# Editing a minibinder against transcription factor Pcc1

The target was transcription factor Pcc1 from Thalassiosirophycidae.

Target sequence: MSTKDDGVDRQYKCTIHLALPSAQCAQHLRDVISVDKEISDKVVKTISVVKSDEVVEGEEPSEARVLRIQFEATDAKMLRVSVSTTYDMMNVALKCFAEFGA

Starting binder sequence: QDPFEFFEAILKKIMKEAREAKKTTSDKAEAAEKKIRSIVEEALAEIQEEADKYDDEEGKEAKRFYKRFRRALKILLPIIIEFIIKKIENQ

Computed backbone of the complex, before any changes:
Amino acid sequence: MSTKDDGVDRQYKCTIHLALPSAQCAQHLRDVISVDKEISDKVVKTISVVKSDEVVEGEEPSEARVLRIQFEATDAKMLRVSVSTTYDMMNVALKCFAEFGA
Amino acid sequence: QDPFEFFEAILKKIMKEAREAKKTTSDKAEAAEKKIRSIVEEALAEIQEEADKYDDEEGKEAKRFYKRFRRALKILLPIIIEFIIKKIENQ
Repeated sequence: MSTKDDGVDRQYKCTIHLALPSAQCAQHLRDVISVDKEISDKVVKTISVVKSDEVVEGEEPSEARVLRIQFEATDAKMLRVSVSTTYDMMNVALKCFAEFGA
Repeated sequence: QDPFEFFEAILKKIMKEAREAKKTTSDKAEAAEKKIRSIVEEALAEIQEEADKYDDEEGKEAKRFYKRFRRALKILLPIIIEFIIKKIENQ
């Protein structure tokens, strides 16, 4: 887990989990959204691929195919913008995977 | 036109052109990759041209979607090329 410790107070937080058909799909999606770095010091985005039992206690462990995206922002507007932008990128990427991949 | 419908049409066009290019390309893998990259680059240009049609306040939202489509496709380019090659080889 990478947390930027630059003294900036980023108290607005949000975590998104997206369950994907395979570990490979989750890894590809993570790689895609990791390239599009935040251009503002106001938002930090931490992206990882986790197992189902790390999200819901008591779930049977499975291959790591849940994409976890953790947002930390200095204000609510920056949080909403970052989440919305990331969501749009994921949606576009998934359409590409559906068309070009299996 | 709905921007997502336009984008889906672009993706389908990429696959169609890639299949046609495979039929006429030498059997060198490097040549196939270069042709598929060129097809995707042309698609990026088409999306930009569509975005450029919206230069007033009414079209501002649509222009934002087309710019995001282009940016996303550009970021995905290496993965998309690999997927397309794989898919065509399995057909």

All structures and binding outcomes here were predicted by computation, and none was measured in an experiment.

## Step 1: p.Ala72Gln

Consider p.Ala72Gln, which replaced a small residue of binder helix 3 lying against target Met89 and Val92. Relative to the starting design, predicted affinity was lowered. The variant could not be placed on the target with confidence, perhaps because glutamine was too bulky and polar for this patch.

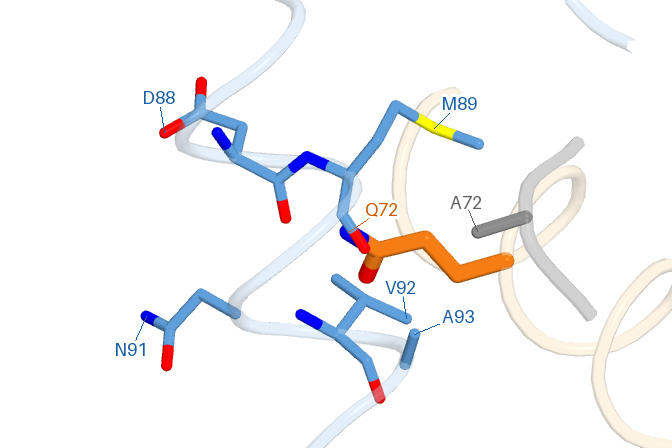
Close-up of p.Ala72Gln overlaid on the earlier pose, with the old side chain gray, the new one orange, and target residues including Met89 and Val92 blue. Throughout, dashed lines are the polar contacts of just the one model drawn; a bond that most other predictions lack is treated as absent in the text.

## Step 2: p.Phe4Arg

Phe4, in binder helix 1, rested against target Lys95. For p.Phe4Arg, predicted binding was lower. No reliable model of the complex emerged, but a positive charge beside that lysine may have been repelled.

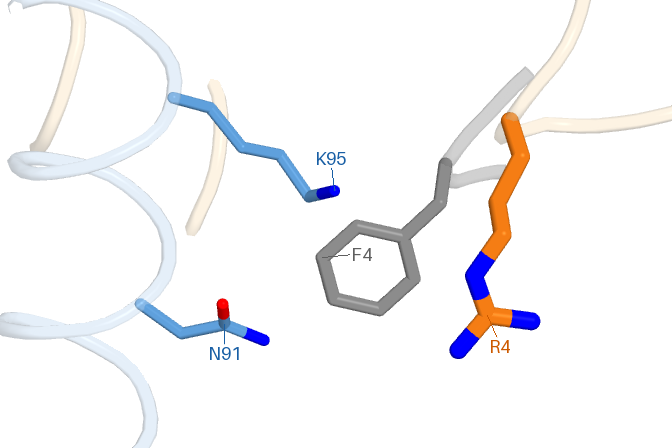
The p.Phe4Arg edit overlaid on the earlier pose, with target Asn91 and Lys95.

## Step 3: p.Met15Arg

Met15, further along binder helix 1, touched target Phe100. When the p.Met15Arg variant was examined, the result was a predicted gain in binding, and it became the working design.

Arg15 formed a salt bridge with target Glu99, a charge pairing that probably contributed to the gain. Elsewhere, binder Phe65 reached target Met89, binder Ile75 met target Asp31, and binder Lys87 hydrogen-bonded to the backbone of target Phe100. Binder Phe4 and Leu11 lost contact with target Lys95.

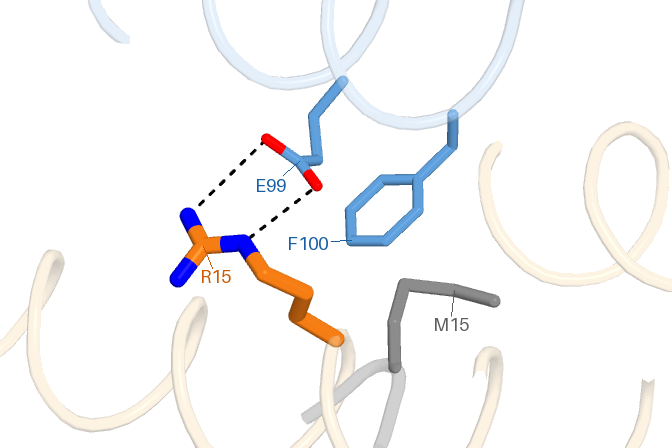
The p.Met15Arg edit with target Glu99 and Phe100.

## Step 4: p.Arg15Asn

Binder Arg15 was paired with target Glu99. After p.Arg15Asn, computed affinity was lower, so arginine stayed. Asn15 hydrogen-bonded to target Glu99 and touched Phe100, but a short, neutral amide was apparently a poor substitute for the salt bridge.

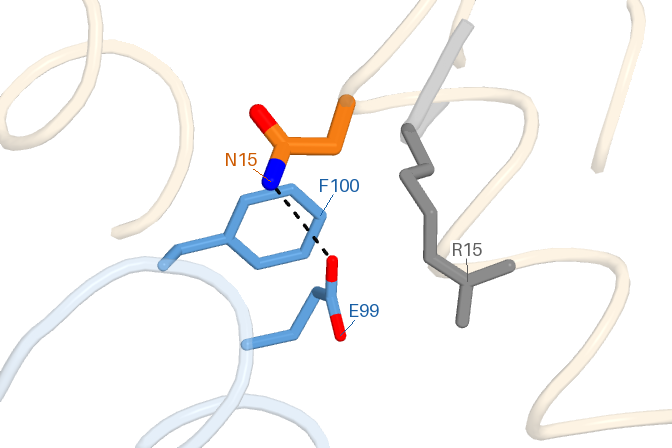
The p.Arg15Asn edit with target Glu99 and Phe100.

## Step 5: p.Glu82Tyr

Glu82, in binder helix 3, only grazed target Gln24. With p.Glu82Tyr, predicted binding suffered greatly. Tyr82 found no lasting partner, and the contacts of binder Phe65 with target Met89 and binder Ile75 with target Asp31 disappeared. A largely nonpolar ring may have been ill suited to the rim of the interface.

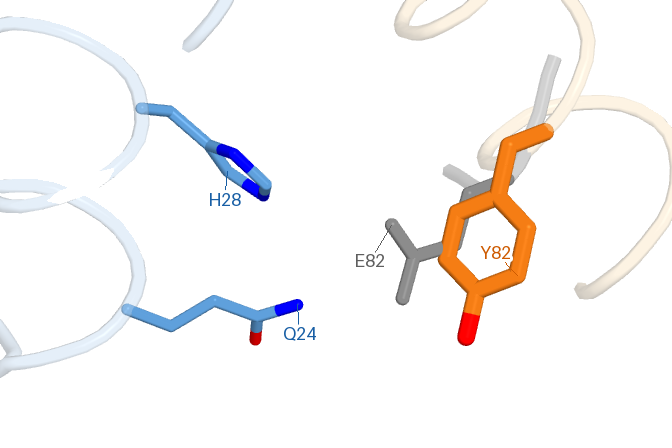
The p.Glu82Tyr edit with target Gln24 and His28.

## Step 6: p.Glu8Lys

Consider p.Glu8Lys, which reversed the charge of a binder helix 1 residue salt-bridged to target Lys95. Relative to the working design, predicted affinity was sharply lowered. Lys8 made no persistent contact with the target. The likely cause was the exchange of an attraction for a repulsion between lysines.

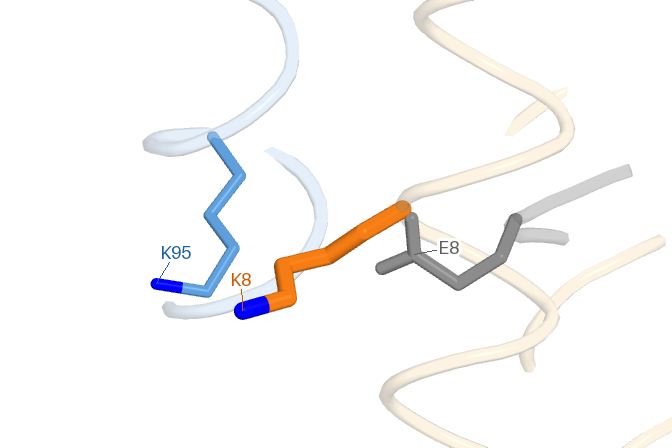
The p.Glu8Lys edit with target Lys95.

## Step 7: p.Leu76Gln

Leu76, in binder helix 3, nestled among target Val32, Ala93 and Cys96. For p.Leu76Gln, modelled binding was much lower, and the binder's placement became uncertain. Glutamine is close to leucine in size, so the cost probably came from putting an amide among nonpolar side chains that could not satisfy its hydrogen bonds.

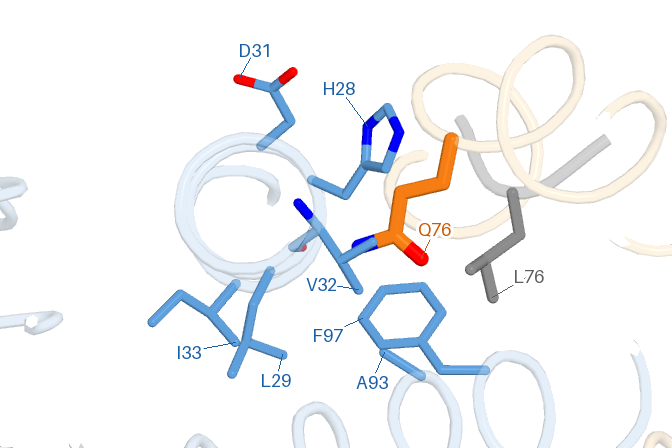
The p.Leu76Gln edit overlaid on the earlier pose, with target residues including Val32, Ala93 and Phe97.

## Step 8: p.Leu76Gly

The p.Leu76Gly edit removed the same binder side chain from target Val32, Ala93 and Cys96. Binding was examined, and the predicted result was a large loss relative to the working design. Again no dependable complex emerged. Glycine presumably left the hydrophobic site unfilled, and its flexibility may also have weakened the helix.

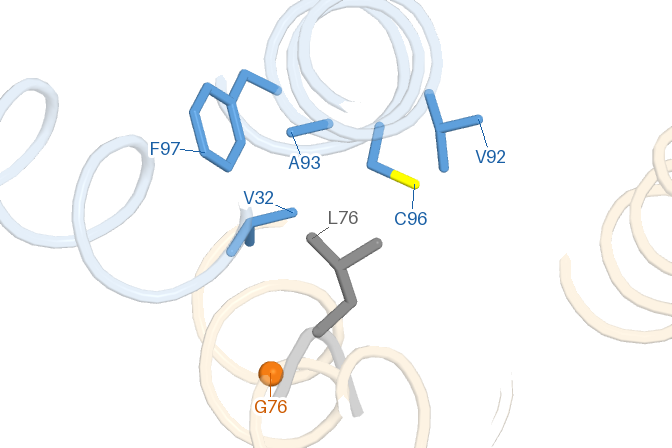
The p.Leu76Gly edit overlaid on the earlier pose, with target residues including Val32, Ala93 and Cys96.

## Step 9: p.Glu82Lys

Binder Glu82 lay just within reach of target Gln24. After p.Glu82Lys, predicted affinity was about the same, and glutamate was retained. Lys82 brushed the same target residue, suggesting that the sign of the charge mattered little here.

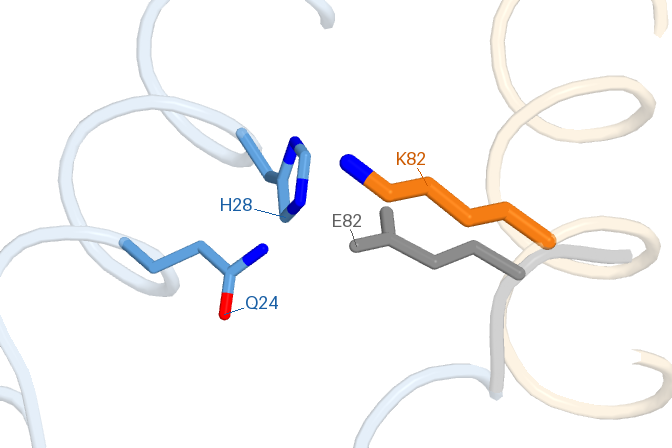
The p.Glu82Lys edit with target Gln24 and His28.

## Step 10: p.Phe69Asn

Phe69, in binder helix 3, leaned on target Val92. In the case of p.Phe69Asn, predicted binding suffered severely. The binding arrangement was too uncertain to assign contacts, but a small polar residue probably could not cover the nonpolar surface as the ring had.

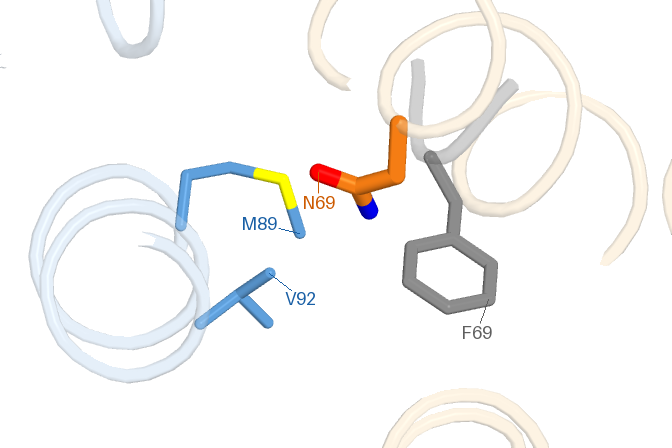
The p.Phe69Asn edit overlaid on the earlier pose, with target Met89 and Val92.

## Step 11: p.Ile79Gln

Consider p.Ile79Gln, at a position where binder helix 3 pressed against target His28. Predicted affinity fell far below that of the working design. Gln79 only skimmed target His28 and Asp31, and although binder Arg68 gained a salt bridge to target Asp88, binder Phe65 left target Met89. The histidine ring seemed to prefer a hydrophobic neighbor.

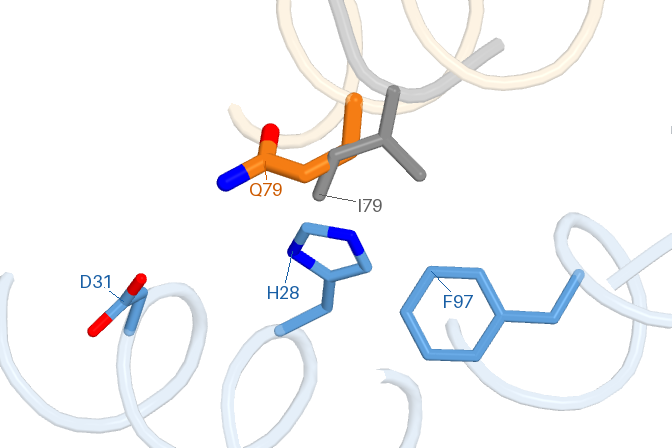
The p.Ile79Gln edit with target His28, Asp31 and Phe97.

## Step 12: p.Glu82Leu

Binder Glu82 still made only glancing contact with target Gln24. For p.Glu82Leu, computed binding was lower. Leu82 touched that residue just as lightly, so the contacts did not explain the loss, though an exposed hydrophobic side chain may have been unfavorable.

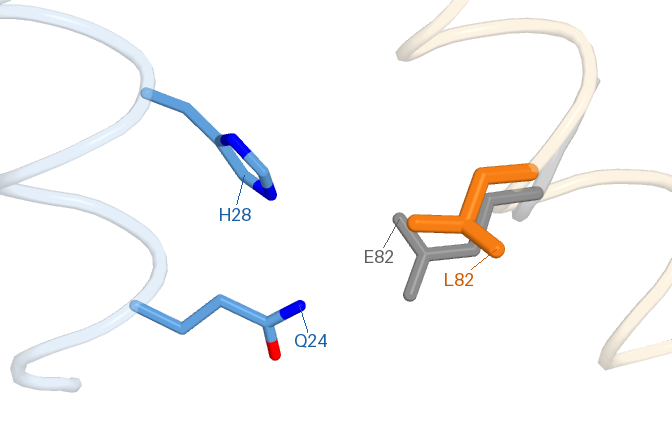
The p.Glu82Leu edit with target Gln24 and His28.

## Step 13: p.Arg68Gln

In the working design, Arg68 of binder helix 3 formed a salt bridge with target Asp36 and lay against Thr85 and Met89. Examination of p.Arg68Gln gave a predicted gain in binding, and the working design became p.Met15Arg/p.Arg68Gln.

Gln68 stayed against target Asp36 and Thr85 without the salt bridge, while binder Phe69 gained contact with target Met89. The shorter side chain may have made room for the neighboring ring to settle on the methionine.

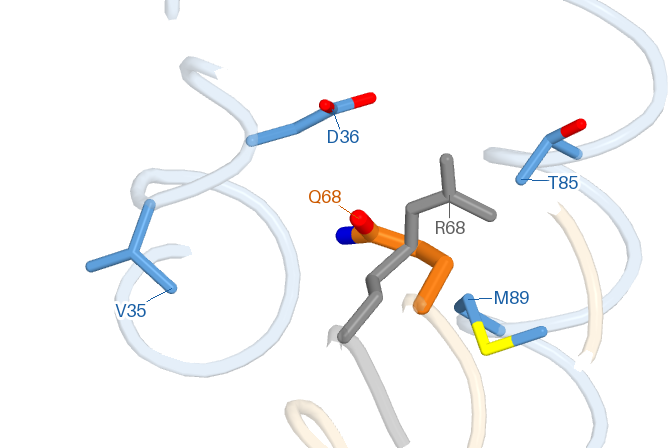
The p.Arg68Gln edit with target Val35, Asp36, Thr85 and Met89.

## Step 14: p.Phe65Leu

Phe65, in binder helix 3, lay across target Asp88 and Met89. After p.Phe65Leu, predicted affinity was much lower. Leu65 scarcely reached target Asp88 and no longer met Met89. Hydrophobicity alone seemed insufficient here without the reach and flat face of the ring.

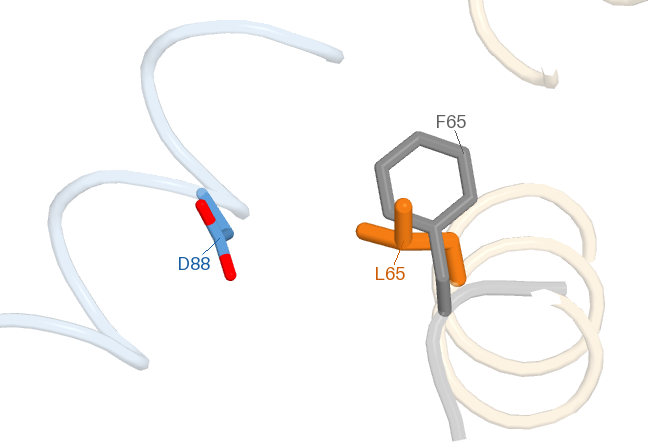
The p.Phe65Leu edit with target Asp88, the earlier binder overlaid on the new pose.

## Step 15: p.Ala72Gln

Binder Ala72 now made only faint contact with target Val32 and Met89. When p.Ala72Gln was tried in this new background, predicted binding suffered. Gln72 engaged both residues more fully, but binder Leu76 lost target Phe97, binder Phe65 lost target Asp88, and binder Arg71 lost a salt bridge to target Glu38. The added bulk may have displaced its neighbors.

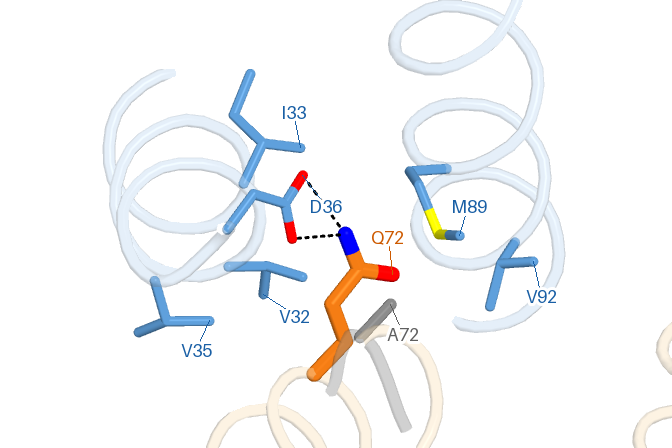
The p.Ala72Gln edit with target residues including Val32, Met89 and Val92.

## Step 16: p.Glu82Asn

Consider p.Glu82Asn, which removed the charge from a binder residue now brushing target Gln24 and His28. Predicted affinity was neither appreciably raised nor lowered, and the edit was not kept. Asn82 had no stable target contact, suggesting that those light touches contributed little.

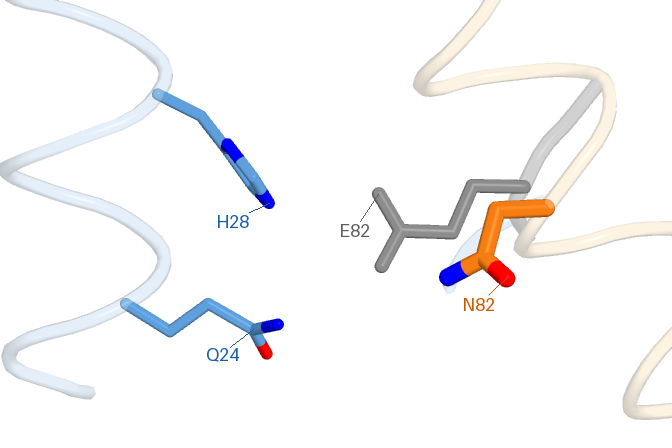
The p.Glu82Asn edit with target Gln24 and His28.

## Step 17: p.Arg15Glu

Binder Arg15 still held its salt bridge to target Glu99. For p.Arg15Glu, predicted binding was far lower, and no trustworthy placement was found. Repulsion between carboxylates was the likely cause, consistent with arginine having outperformed both methionine and asparagine.

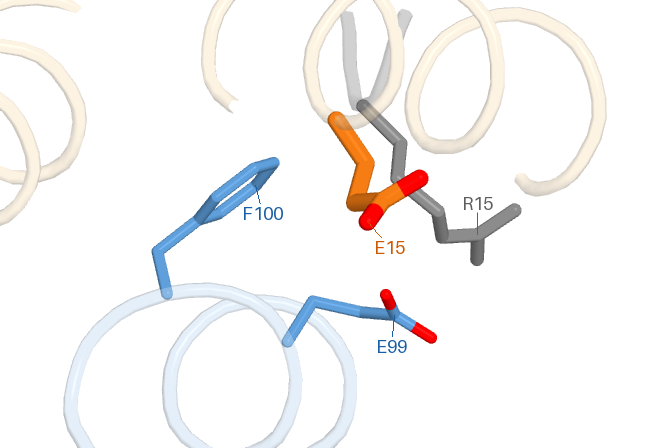
The p.Arg15Glu edit with target Glu99 and Phe100.

## Step 18: p.Ile80Val

Ile80, in binder helix 3, sat against target Cys96 and Phe100. Binding was examined for p.Ile80Val, and the predicted result was a gain over the working design, so the edit was carried forward.

Val80 kept the same partners while contacts shifted elsewhere. Binder Leu11, Phe65 and Gln68 gained target Lys95, Thr85 and Ile39, respectively, whereas binder Phe7, Phe65 and Phe69 lost target Lys95, Asp88 and Val92. Trimming one carbon may have let the helices seat more comfortably, although no single contact explained the gain.

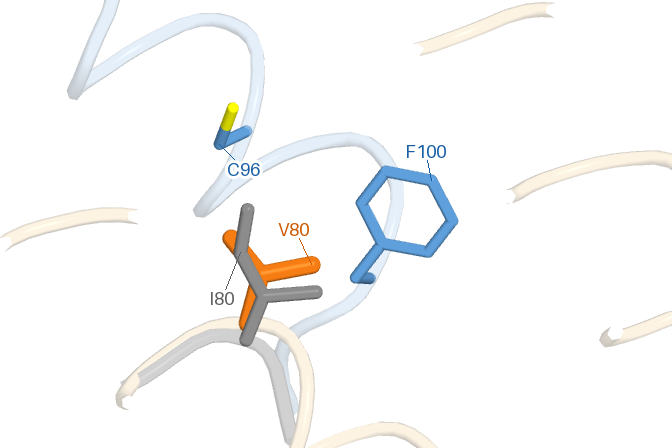
The p.Ile80Val edit with target Cys96 and Phe100.

## Step 19: p.Leu73Tyr

Leu73, in binder helix 3, lightly touched target Val92. After p.Leu73Tyr, predicted affinity was lower, and leucine stayed. Tyr73 made the same marginal contact, while among other shifts binder Ile14 lost target Phe100 and binder Phe65 lost target Met89. The larger ring may have disturbed the packing of the binder's own helices.

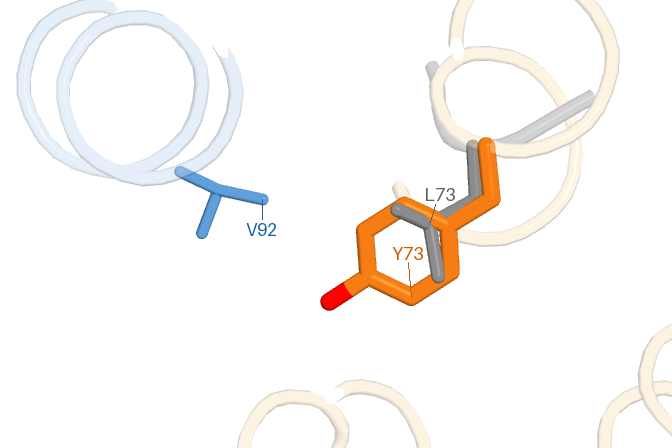
The p.Leu73Tyr edit with target Val92.

## The final design

The best design overall was p.Met15Arg/p.Arg68Gln/p.Ile80Val. It was predicted to bind far better than the starting design, and its interface was modelled with confidence.

Final binder sequence: QDPFEFFEAILKKIRKEAREAKKTTSDKAEAAEKKIRSIVEEALAEIQEEADKYDDEEGKEAKRFYKQFRRALKILLPIVIEFIIKKIENQ

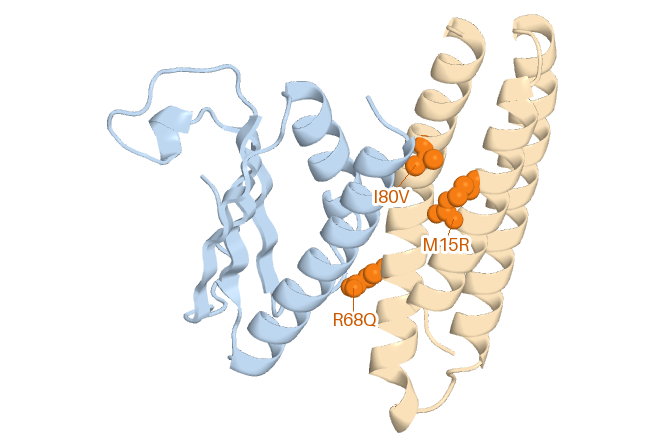
The whole final complex, with the target pale blue, the binder pale orange, and side chains that differ from the start as orange spheres.

## What this target wants from a binder

The predictions favored a hydrophobic face on binder helix 3. At its center, Leu76 met target Val32, Val92, Ala93, Cys96 and Phe97. Binder Phe65 and Phe69 supplied rings against target Met89, and binder Ile79 covered target His28. Smaller residues were preferred at binder positions 68 (glutamine over arginine), 72 (alanine over glutamine) and 80 (valine over isoleucine). Binder Leu11, Ile14, Phe83 and Ile84 surrounded target Phe100, but were never edited.

On binder helix 1, the predictions favored complementary charges, with Glu8 facing target Lys95 and Arg15 facing target Glu99. Binder position 82, at the rim, accepted glutamate, lysine or asparagine, but fared worse with leucine and much worse with tyrosine.

The binder changes predicted to be worth avoiding were charge reversal at 8 or 15, arginine at 4, polar amides at 69, 76 or 79, shrinking the side chain at 65 or 76, and added bulk at 72 or 73.